The target was the HotDog ACOT-type domain of human acetyl-coenzyme A thioesterase. The site lay across several beta strands and their adjoining loops, and the binder was an antibody Fv.

Target sequence: APGEVVMSQAIQPAHATARGELSAGQLLKWIDTTACLAAEKHAGVSCVTASVDDIQFEETARVGQVITIKAKVTRAFSTSMEISIKVMVQDMLTGIEKLVSVAFSTFVAKPVG

Starting design: VH: QVQLQESGPGLVKPSETLSLTCTVSGFYVSKYNWHWVRQAPGKGLEWLGVIYRGGSTKYNTPFTSRLTISVDTSKNQFSLKLSSVTAADTAVYYCAREEKRYLDHWGQGTLVTVSS VL: EIVLTQSPDFQSVTPKEKVTITCRASQSIARLLHWYQQKPDQSPKLLIKHATTLESGIPSRFSGSGSGTDFTLTINSLEAEDAATYYCQQGLEEPFTFGQGTKLEIK

In silico complex, binder last:
Amino acid sequence: APGEVVMSQAIQPAHATARGELSAGQLLKWIDTTACLAAEKHAGVSCVTASVDDIQFEETARVGQVITIKAKVTRAFSTSMEISIKVMVQDMLTGIEKLVSVAFSTFVAKPVG
Amino acid sequence: QVQLQESGPGLVKPSETLSLTCTVSGFYVSKYNWHWVRQAPGKGLEWLGVIYRGGSTKYNTPFTSRLTISVDTSKNQFSLKLSSVTAADTAVYYCAREEKRYLDHWGQGTLVTVSS
Amino acid sequence: EIVLTQSPDFQSVTPKEKVTITCRASQSIARLLHWYQQKPDQSPKLLIKHATTLESGIPSRFSGSGSGTDFTLTINSLEAEDAATYYCQQGLEEPFTFGQGTKLEIK
Repeated sequence: APGEVVMSQAIQPAHATARGELSAGQLLKWIDTTACLAAEKHAGVSCVTASVDDIQFEETARVGQVITIKAKVTRAFSTSMEISIKVMVQDMLTGIEKLVSVAFSTFVAKPVG
Repeated sequence: QVQLQESGPGLVKPSETLSLTCTVSGFYVSKYNWHWVRQAPGKGLEWLGVIYRGGSTKYNTPFTSRLTISVDTSKNQFSLKLSSVTAADTAVYYCAREEKRYLDHWGQGTLVTVSS
Repeated sequence: EIVLTQSPDFQSVTPKEKVTITCRASQSIARLLHWYQQKPDQSPKLLIKHATTLESGIPSRFSGSGSGTDFTLTINSLEAEDAATYYCQQGLEEPFTFGQGTKLEIK
């Protein structure tokens, strides 16, 4: 979609806990990275994360699956913007895709200089 | 404590413009997102639109050509104008405050009747 | 547009009984589902936010569950003051949409 940033990651053992499940910390890092890219693409300047709303994880993702994160600006404020983040997991052998999370984060554009 | 109060004419003639004001106390109107929702007599809730902090708006699709939501920070108010009204626009109109995509505070509602 | 369908439309209930109201979304909305109570001649009042979180000041007999497309509002021990119409609302995207409502009456 226009204005949307998409990041896909194959889940590797280094991304997972000892049980083979994608760690929340790793997923949160990917979410913030993708959201920041969407904010900066929209603003044309460097942006910083001001807040992240609560996040609920609806599905467990595992090594061998693919995470896809889509981020876009959904609300524009004065010097800040809201980014909507949608996280999907796909099992590549079955093609089945499930929603892992929807989250919202606020980014602030930094002045040029 | 947050309070929202709708005000405006209770009777509007067909083809004219319905105009309502929501007066906000307890919070600055500039700090939040503000919504209008209406309810026809005996019917469910219908979302009309929102004005975000910073001034941008979004309107429900059937109303994009007729609806304007605006804010007056000096009076701590936000307003709704709905042009070219018909009897189908008869409803109780509510203003509401958004917190993280839910509406946590509502005004008491004001009935607007569209009639000759 | 995301359509929310509530069930039942109407329920007549004996005090102290457990009441269950469901809301089904036309697509996954994660946990961005909220519940409101509207008593006759009153404005809606937020009960539950983000599917499961009880709003401050709401009695603990109310609870919410679900995620994705299927959501439930439960009143564990109905009181006479709970006679009202209940609405679900999705907050995933504008336009925000509401279910058609469930009216509860006391037998």

All structures and outcomes here were computed rather than measured, so every effect on binding is a prediction. Residues are numbered sequentially along each chain, not by an antibody scheme.

In the starting model, target Arg75 formed salt bridges with heavy Glu98 and light Glu94, while heavy Arg101 paired with target Glu82. Heavy Tyr52 and Arg53 lay against target Phe77. Light Ala30, Leu32 and Leu92 gathered around target Val102, and light Arg31 and Ser67 reached target Glu58.

Heavy Arg101Glu, in CDR-H3, was predicted to impair binding. The arginine had rested against target Arg75 and Phe104 and bridged to Glu82, despite the like charge of Arg75 nearby. The glutamate did not pair with Arg75. Instead the Fv took a different pose, with the new side chain bridging to target Lys72 and Lys86 and hydrogen bonding to Ser84. The original contacts seemed to be worth more than relief from the repulsion, and Arg101 stayed.

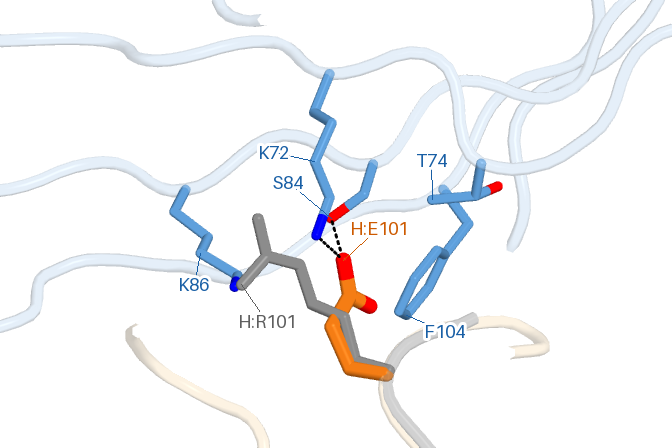
Heavy Arg101Glu with the old binder laid onto the new pose, showing the old side chain in gray, the new one in orange, and target Lys72, Thr74, Ser84, Lys86 and Phe104 in blue. Dashes in these pictures mark polar contacts in a single prediction; some don't hold up in repeat predictions, and the text doesn't count them.

The next candidate carried heavy Asn33Asp in CDR-H1, and the predicted call was reduced binding. The asparagine had only grazed target Arg75 and Phe77, whereas the aspartate made a salt bridge with Arg75. Heavy Lys100 also gained one with target Asp53. However, heavy Tyr52 came away from target Phe77, and heavy Ser56 and Lys58 lost their hydrogen bonds to the target backbone at Ala76 and Thr74. The added charge pairs apparently did not repay the loosening of CDR-H2, and the substitution was dropped.

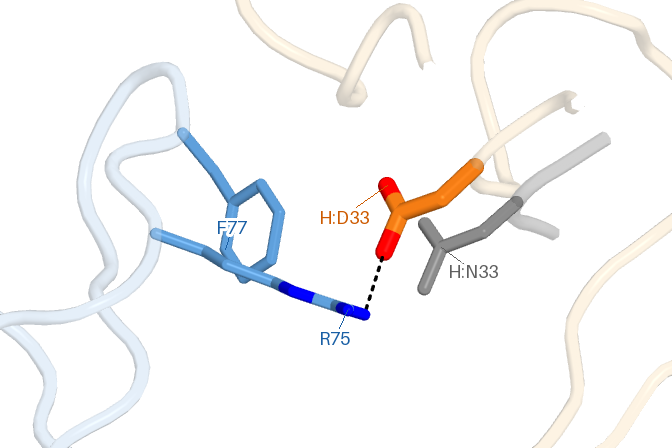
Heavy Asn33Asp beside target Arg75 and Phe77.

Swapped together into CDR-L1, light Ala30Trp and Leu32Met weakened modeled binding. The alanine had touched only target Val102, while the tryptophan spread over Gln56, Glu58 and the stretch from Leu99 to Val102. The methionine kept the leucine's contact with target Phe104 but not with Val102. Light Glu93 gained a salt bridge to target Lys86, but light Arg31 and Ser67 lost their bonds to target Glu58, as did heavy Lys58 to target Thr74. Those polar losses may have outweighed the wider packing, although neither substitution could be blamed alone. The starting design remained the best so far.

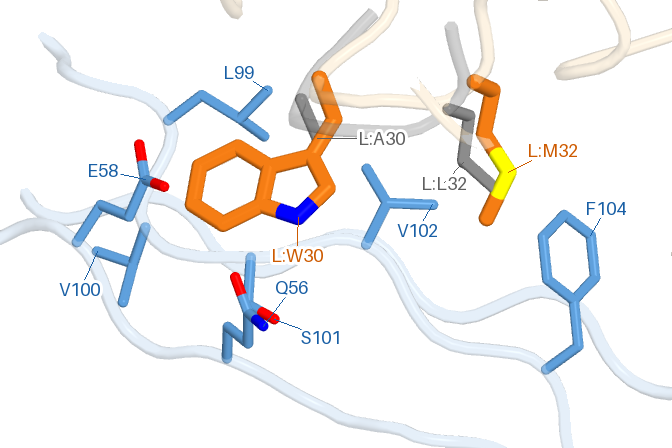
Light Ala30Trp and Leu32Met with target Gln56, Glu58, Leu99 to Val102, and Phe104.

The candidate bearing light Ala30Phe was predicted to engage the target more tightly than the starting design did. The ring kept the contact with target Val102 and added Gln56, Glu58, Leu99 and Ser101, with no losses elsewhere. It probably covered surface that a methyl group could not reach, while sparing the polar bonds to Glu58. This became the best design so far.

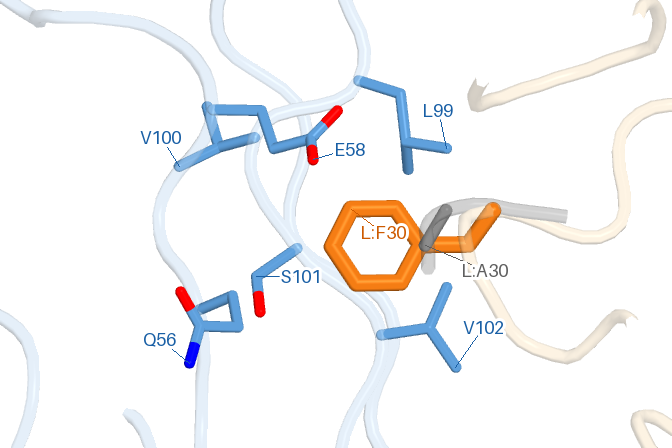
Light Ala30Phe with target Gln56, Glu58 and Leu99 to Val102.

For heavy Arg101Tyr, the model returned greatly impaired binding. The tyrosine still touched target Phe104, but in a different pose that set it against Lys72, Ser84 and Lys86. The contact with target Arg75 and the salt bridge to Glu82 were gone. As with glutamate, losing the long cationic side chain appeared to unseat the Fv, and the arginine was retained.

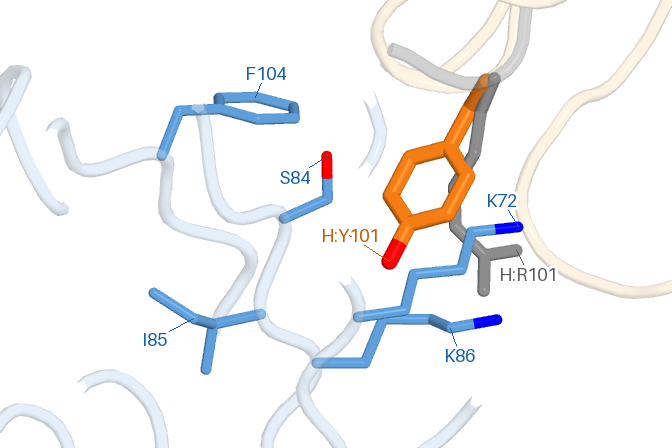
Heavy Arg101Tyr, with the old binder laid onto the new pose, near target Lys72, Ser84, Ile85, Lys86 and Phe104.

For heavy Asn33Asp, now on the light Phe30 background, computed binding was much lower. A glancing contact again became a salt bridge to target Arg75, and heavy Lys100 again paired with target Asp53. Heavy Tyr52 lost target Phe77, heavy Ser56 lost its bond to target Ala76, and heavy Arg101 stopped packing against target Arg75. Heavy Arg53 and Lys58 also came near like charges, target Arg75 and Lys72 respectively. On both backgrounds, an acid here seemed to disturb the surrounding contacts. It was not kept.

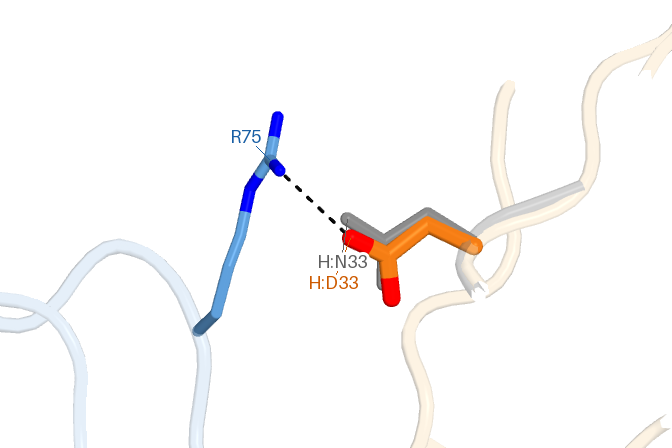
Heavy Asn33Asp and target Arg75, with the old binder laid onto the new pose.

Heavy Glu98Gln with light Phe30Val was a large predicted impairment. The model could not place this candidate reliably, so there were no new contacts to read. Glutamine removed a CDR-H3 charge that had paired with target Arg75, and valine removed the ring that had reached from target Gln56 to Val102. Either loss could have mattered, and neither substitution was carried forward.

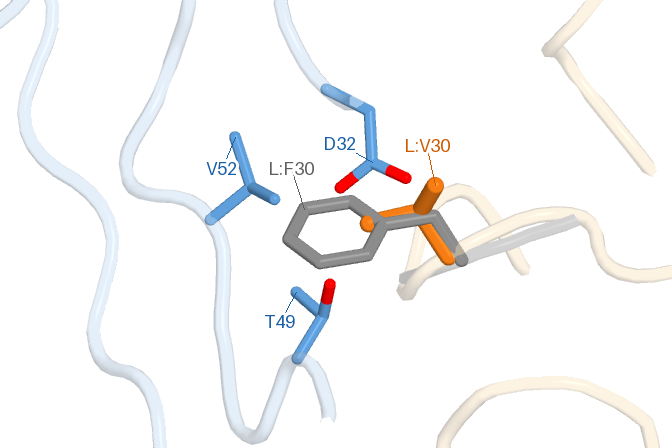
Light Phe30Val, with the old binder laid onto the new pose and target Asp32, Thr49 and Val52 drawn.

Heavy Ser56Asn in CDR-H2 came next, and the predicted call was enhanced binding. Both serine and asparagine hydrogen bonded to the backbone of target Ala76, so the contacts did not explain the gain. The longer amide may have made that bond with better geometry. Heavy Asn56 joined light Phe30 in the best design so far.

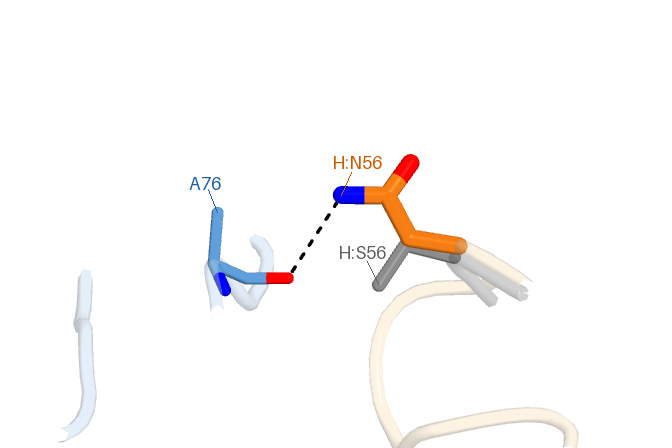
Heavy Ser56Asn beside target Ala76.

Introduced into that design, light Phe30Tyr reduced modeled binding. The tyrosine touched the same five target residues as the phenylalanine and added a hydrogen bond to the backbone of Gln56. Heavy Lys58 bonded to the backbone of target Thr74 and heavy Lys100 bridged to target Asp54, but light Ser67 lost its hydrogen bond to target Glu58. That loss, also seen in the tryptophan candidate, may have contributed, as may the cost of taking a hydroxyl out of water. Phe30 stayed.

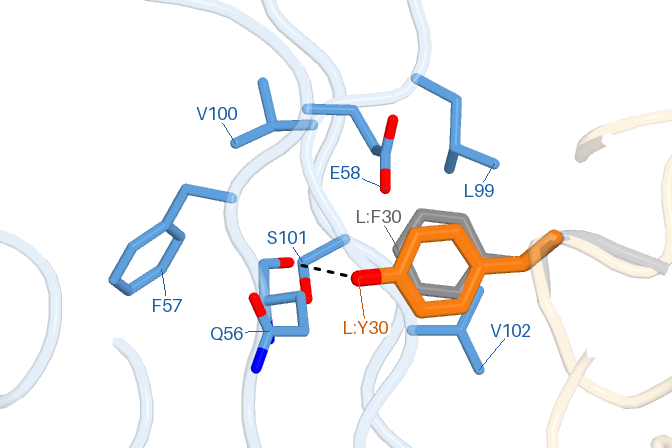
Light Phe30Tyr with target Gln56 to Glu58 and Leu99 to Val102.

The candidate bearing light Leu32Tyr and Thr52Ser was expected to hold the target more tightly than the best design so far. In that design the leucine had touched only target Phe104. The tyrosine lay against both Val102 and Phe104 and hydrogen bonded to the Val102 backbone, and light Leu92 gained contact with target Phe104. Light position 52, in CDR-L2, made no lasting contact as either threonine or serine. The tyrosine was therefore the likelier cause, though it was not tested alone. Both substitutions were carried forward.

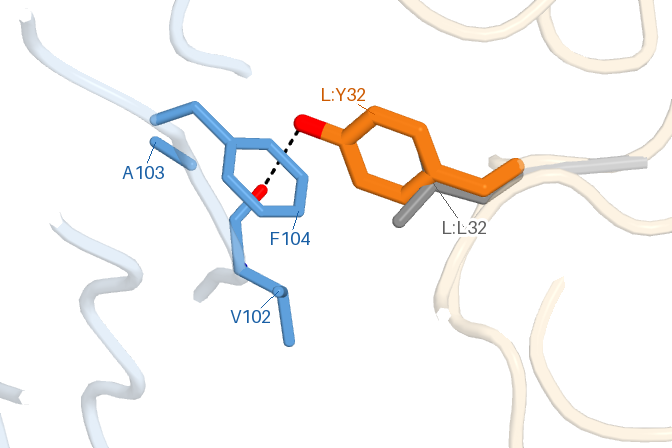
Light Leu32Tyr with target Val102, Ala103 and Phe104.

The model's output for light Glu94Trp, in CDR-L3, was severely impaired binding. The glutamate had supplied one of the two salt bridges to target Arg75, and with tryptophan no dependable pose emerged. Lost charge, added bulk or both could have been responsible. The glutamate was retained.

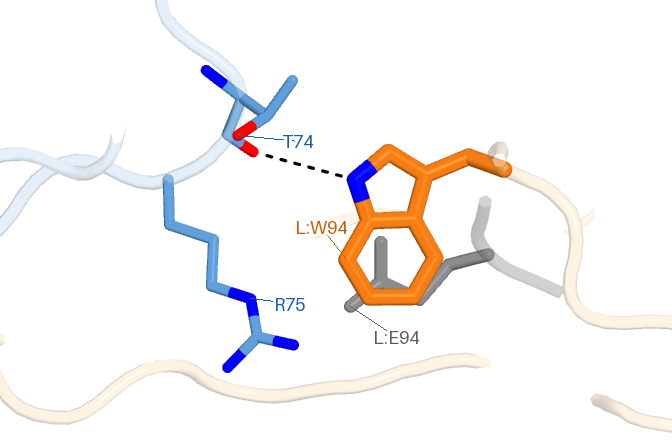
Light Glu94Trp with target Thr74 and Arg75.

For heavy Arg101Leu with light Glu94Gln, predicted binding was far lower. The original residues had bridged to target Glu82 and Arg75 respectively, and the neutral pair left the placement of the Fv uncertain. Leucine could still offer packing and glutamine was close to glutamate in size, which suggested that the charges mattered, without showing which mattered more. The pair was discarded.

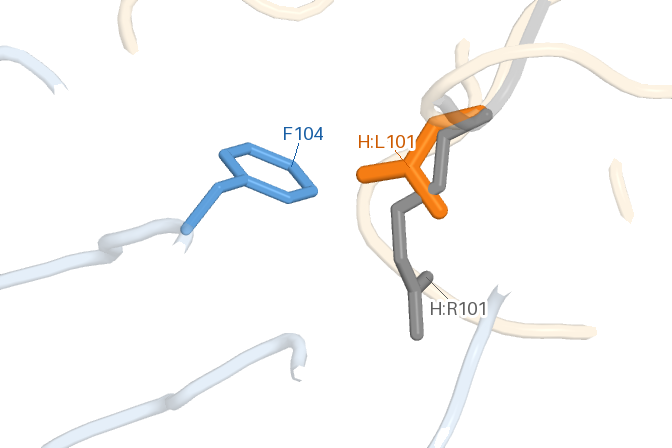
Heavy Arg101Leu and target Phe104, with the old binder laid onto the new pose.

Heavy Arg101Gln with light Glu94Asp came out as a large computed impairment. Again the model did not settle on a pose. Aspartate kept the negative charge but was one carbon shorter, possibly too short to reach target Arg75, while glutamine could not replace the salt bridge to target Glu82. Given the single substitutions at heavy 101, losing the arginine might have been enough by itself. Neither change was kept.

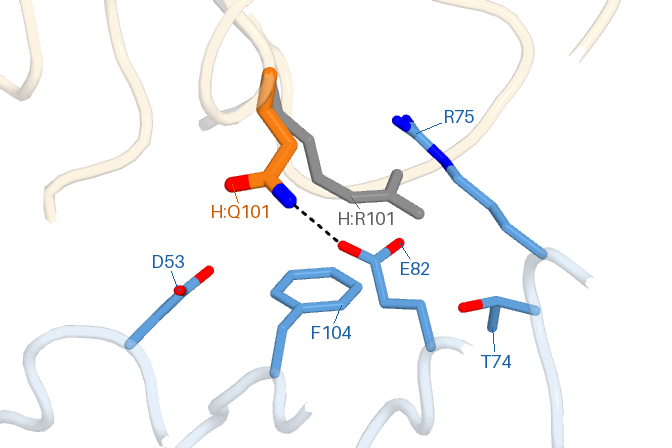
Heavy Arg101Gln with target Asp53, Thr74, Arg75, Glu82 and Phe104.

Heavy Tyr52Phe in CDR-H2 was examined next, and the predicted call was essentially unchanged binding. Either ring rested against target Arg75 and Phe77, suggesting that the hydroxyl contributed little. The tyrosine stayed.

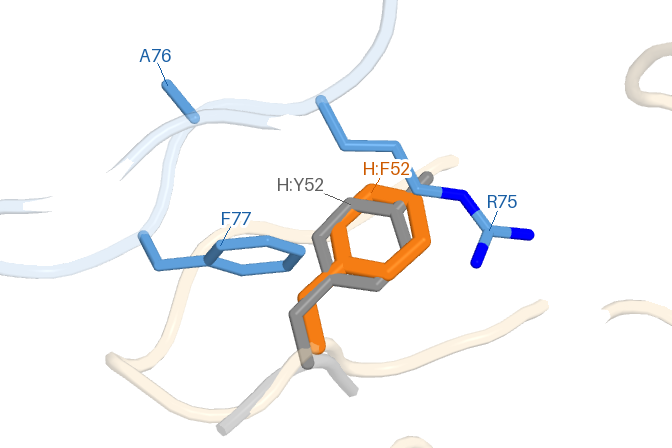
Heavy Tyr52Phe with target Arg75, Ala76 and Phe77.

The best design overall carried heavy Ser56Asn and light Ala30Phe, Leu32Tyr and Thr52Ser. It was predicted to bind far better than the starting design, and its interface was modeled with confidence.

Final design: VH: QVQLQESGPGLVKPSETLSLTCTVSGFYVSKYNWHWVRQAPGKGLEWLGVIYRGGNTKYNTPFTSRLTISVDTSKNQFSLKLSSVTAADTAVYYCAREEKRYLDHWGQGTLVTVSS VL: EIVLTQSPDFQSVTPKEKVTITCRASQSIFRYLHWYQQKPDQSPKLLIKHASTLESGIPSRFSGSGSGTDFTLTINSLEAEDAATYYCQQGLEEPFTFGQGTKLEIK

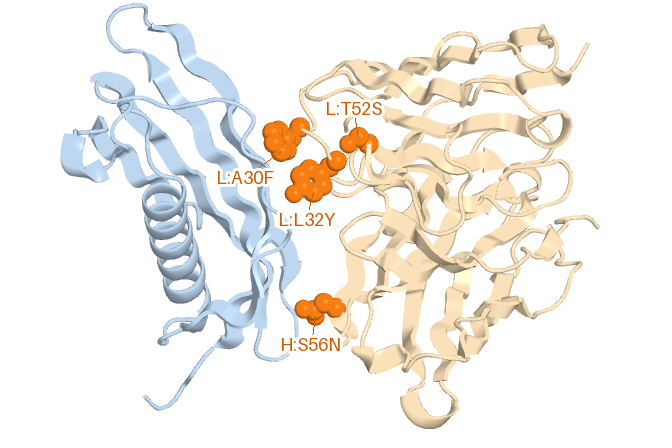
The whole final complex, with the target in pale blue, the binder in pale orange and the side chains that differ from the start as orange spheres.

Taken together, the predictions favored a binder that preserved the charged network around target Arg75 and Glu82. That meant arginine at heavy 101 and glutamates at light 94 and heavy 98, although the last was changed only as part of a pair. Beside this network they favored an aromatic ring at heavy 52, either tyrosine or phenylalanine, against target Arg75 and Phe77, and asparagine at heavy 56 for the backbone of target Ala76. Along the target strand from Leu99 to Phe104, they favored phenylalanine at light 30 and probably tyrosine at light 32, with light Arg31 and Ser67 still holding target Glu58. They disfavored replacing heavy Arg101, placing tryptophan at light 94 and adding aspartate at heavy 33. They also disfavored tyrosine at light 30, and tryptophan there when paired with methionine at light 32. Extra contacts tended to help predicted binding only when the existing polar bonds survived.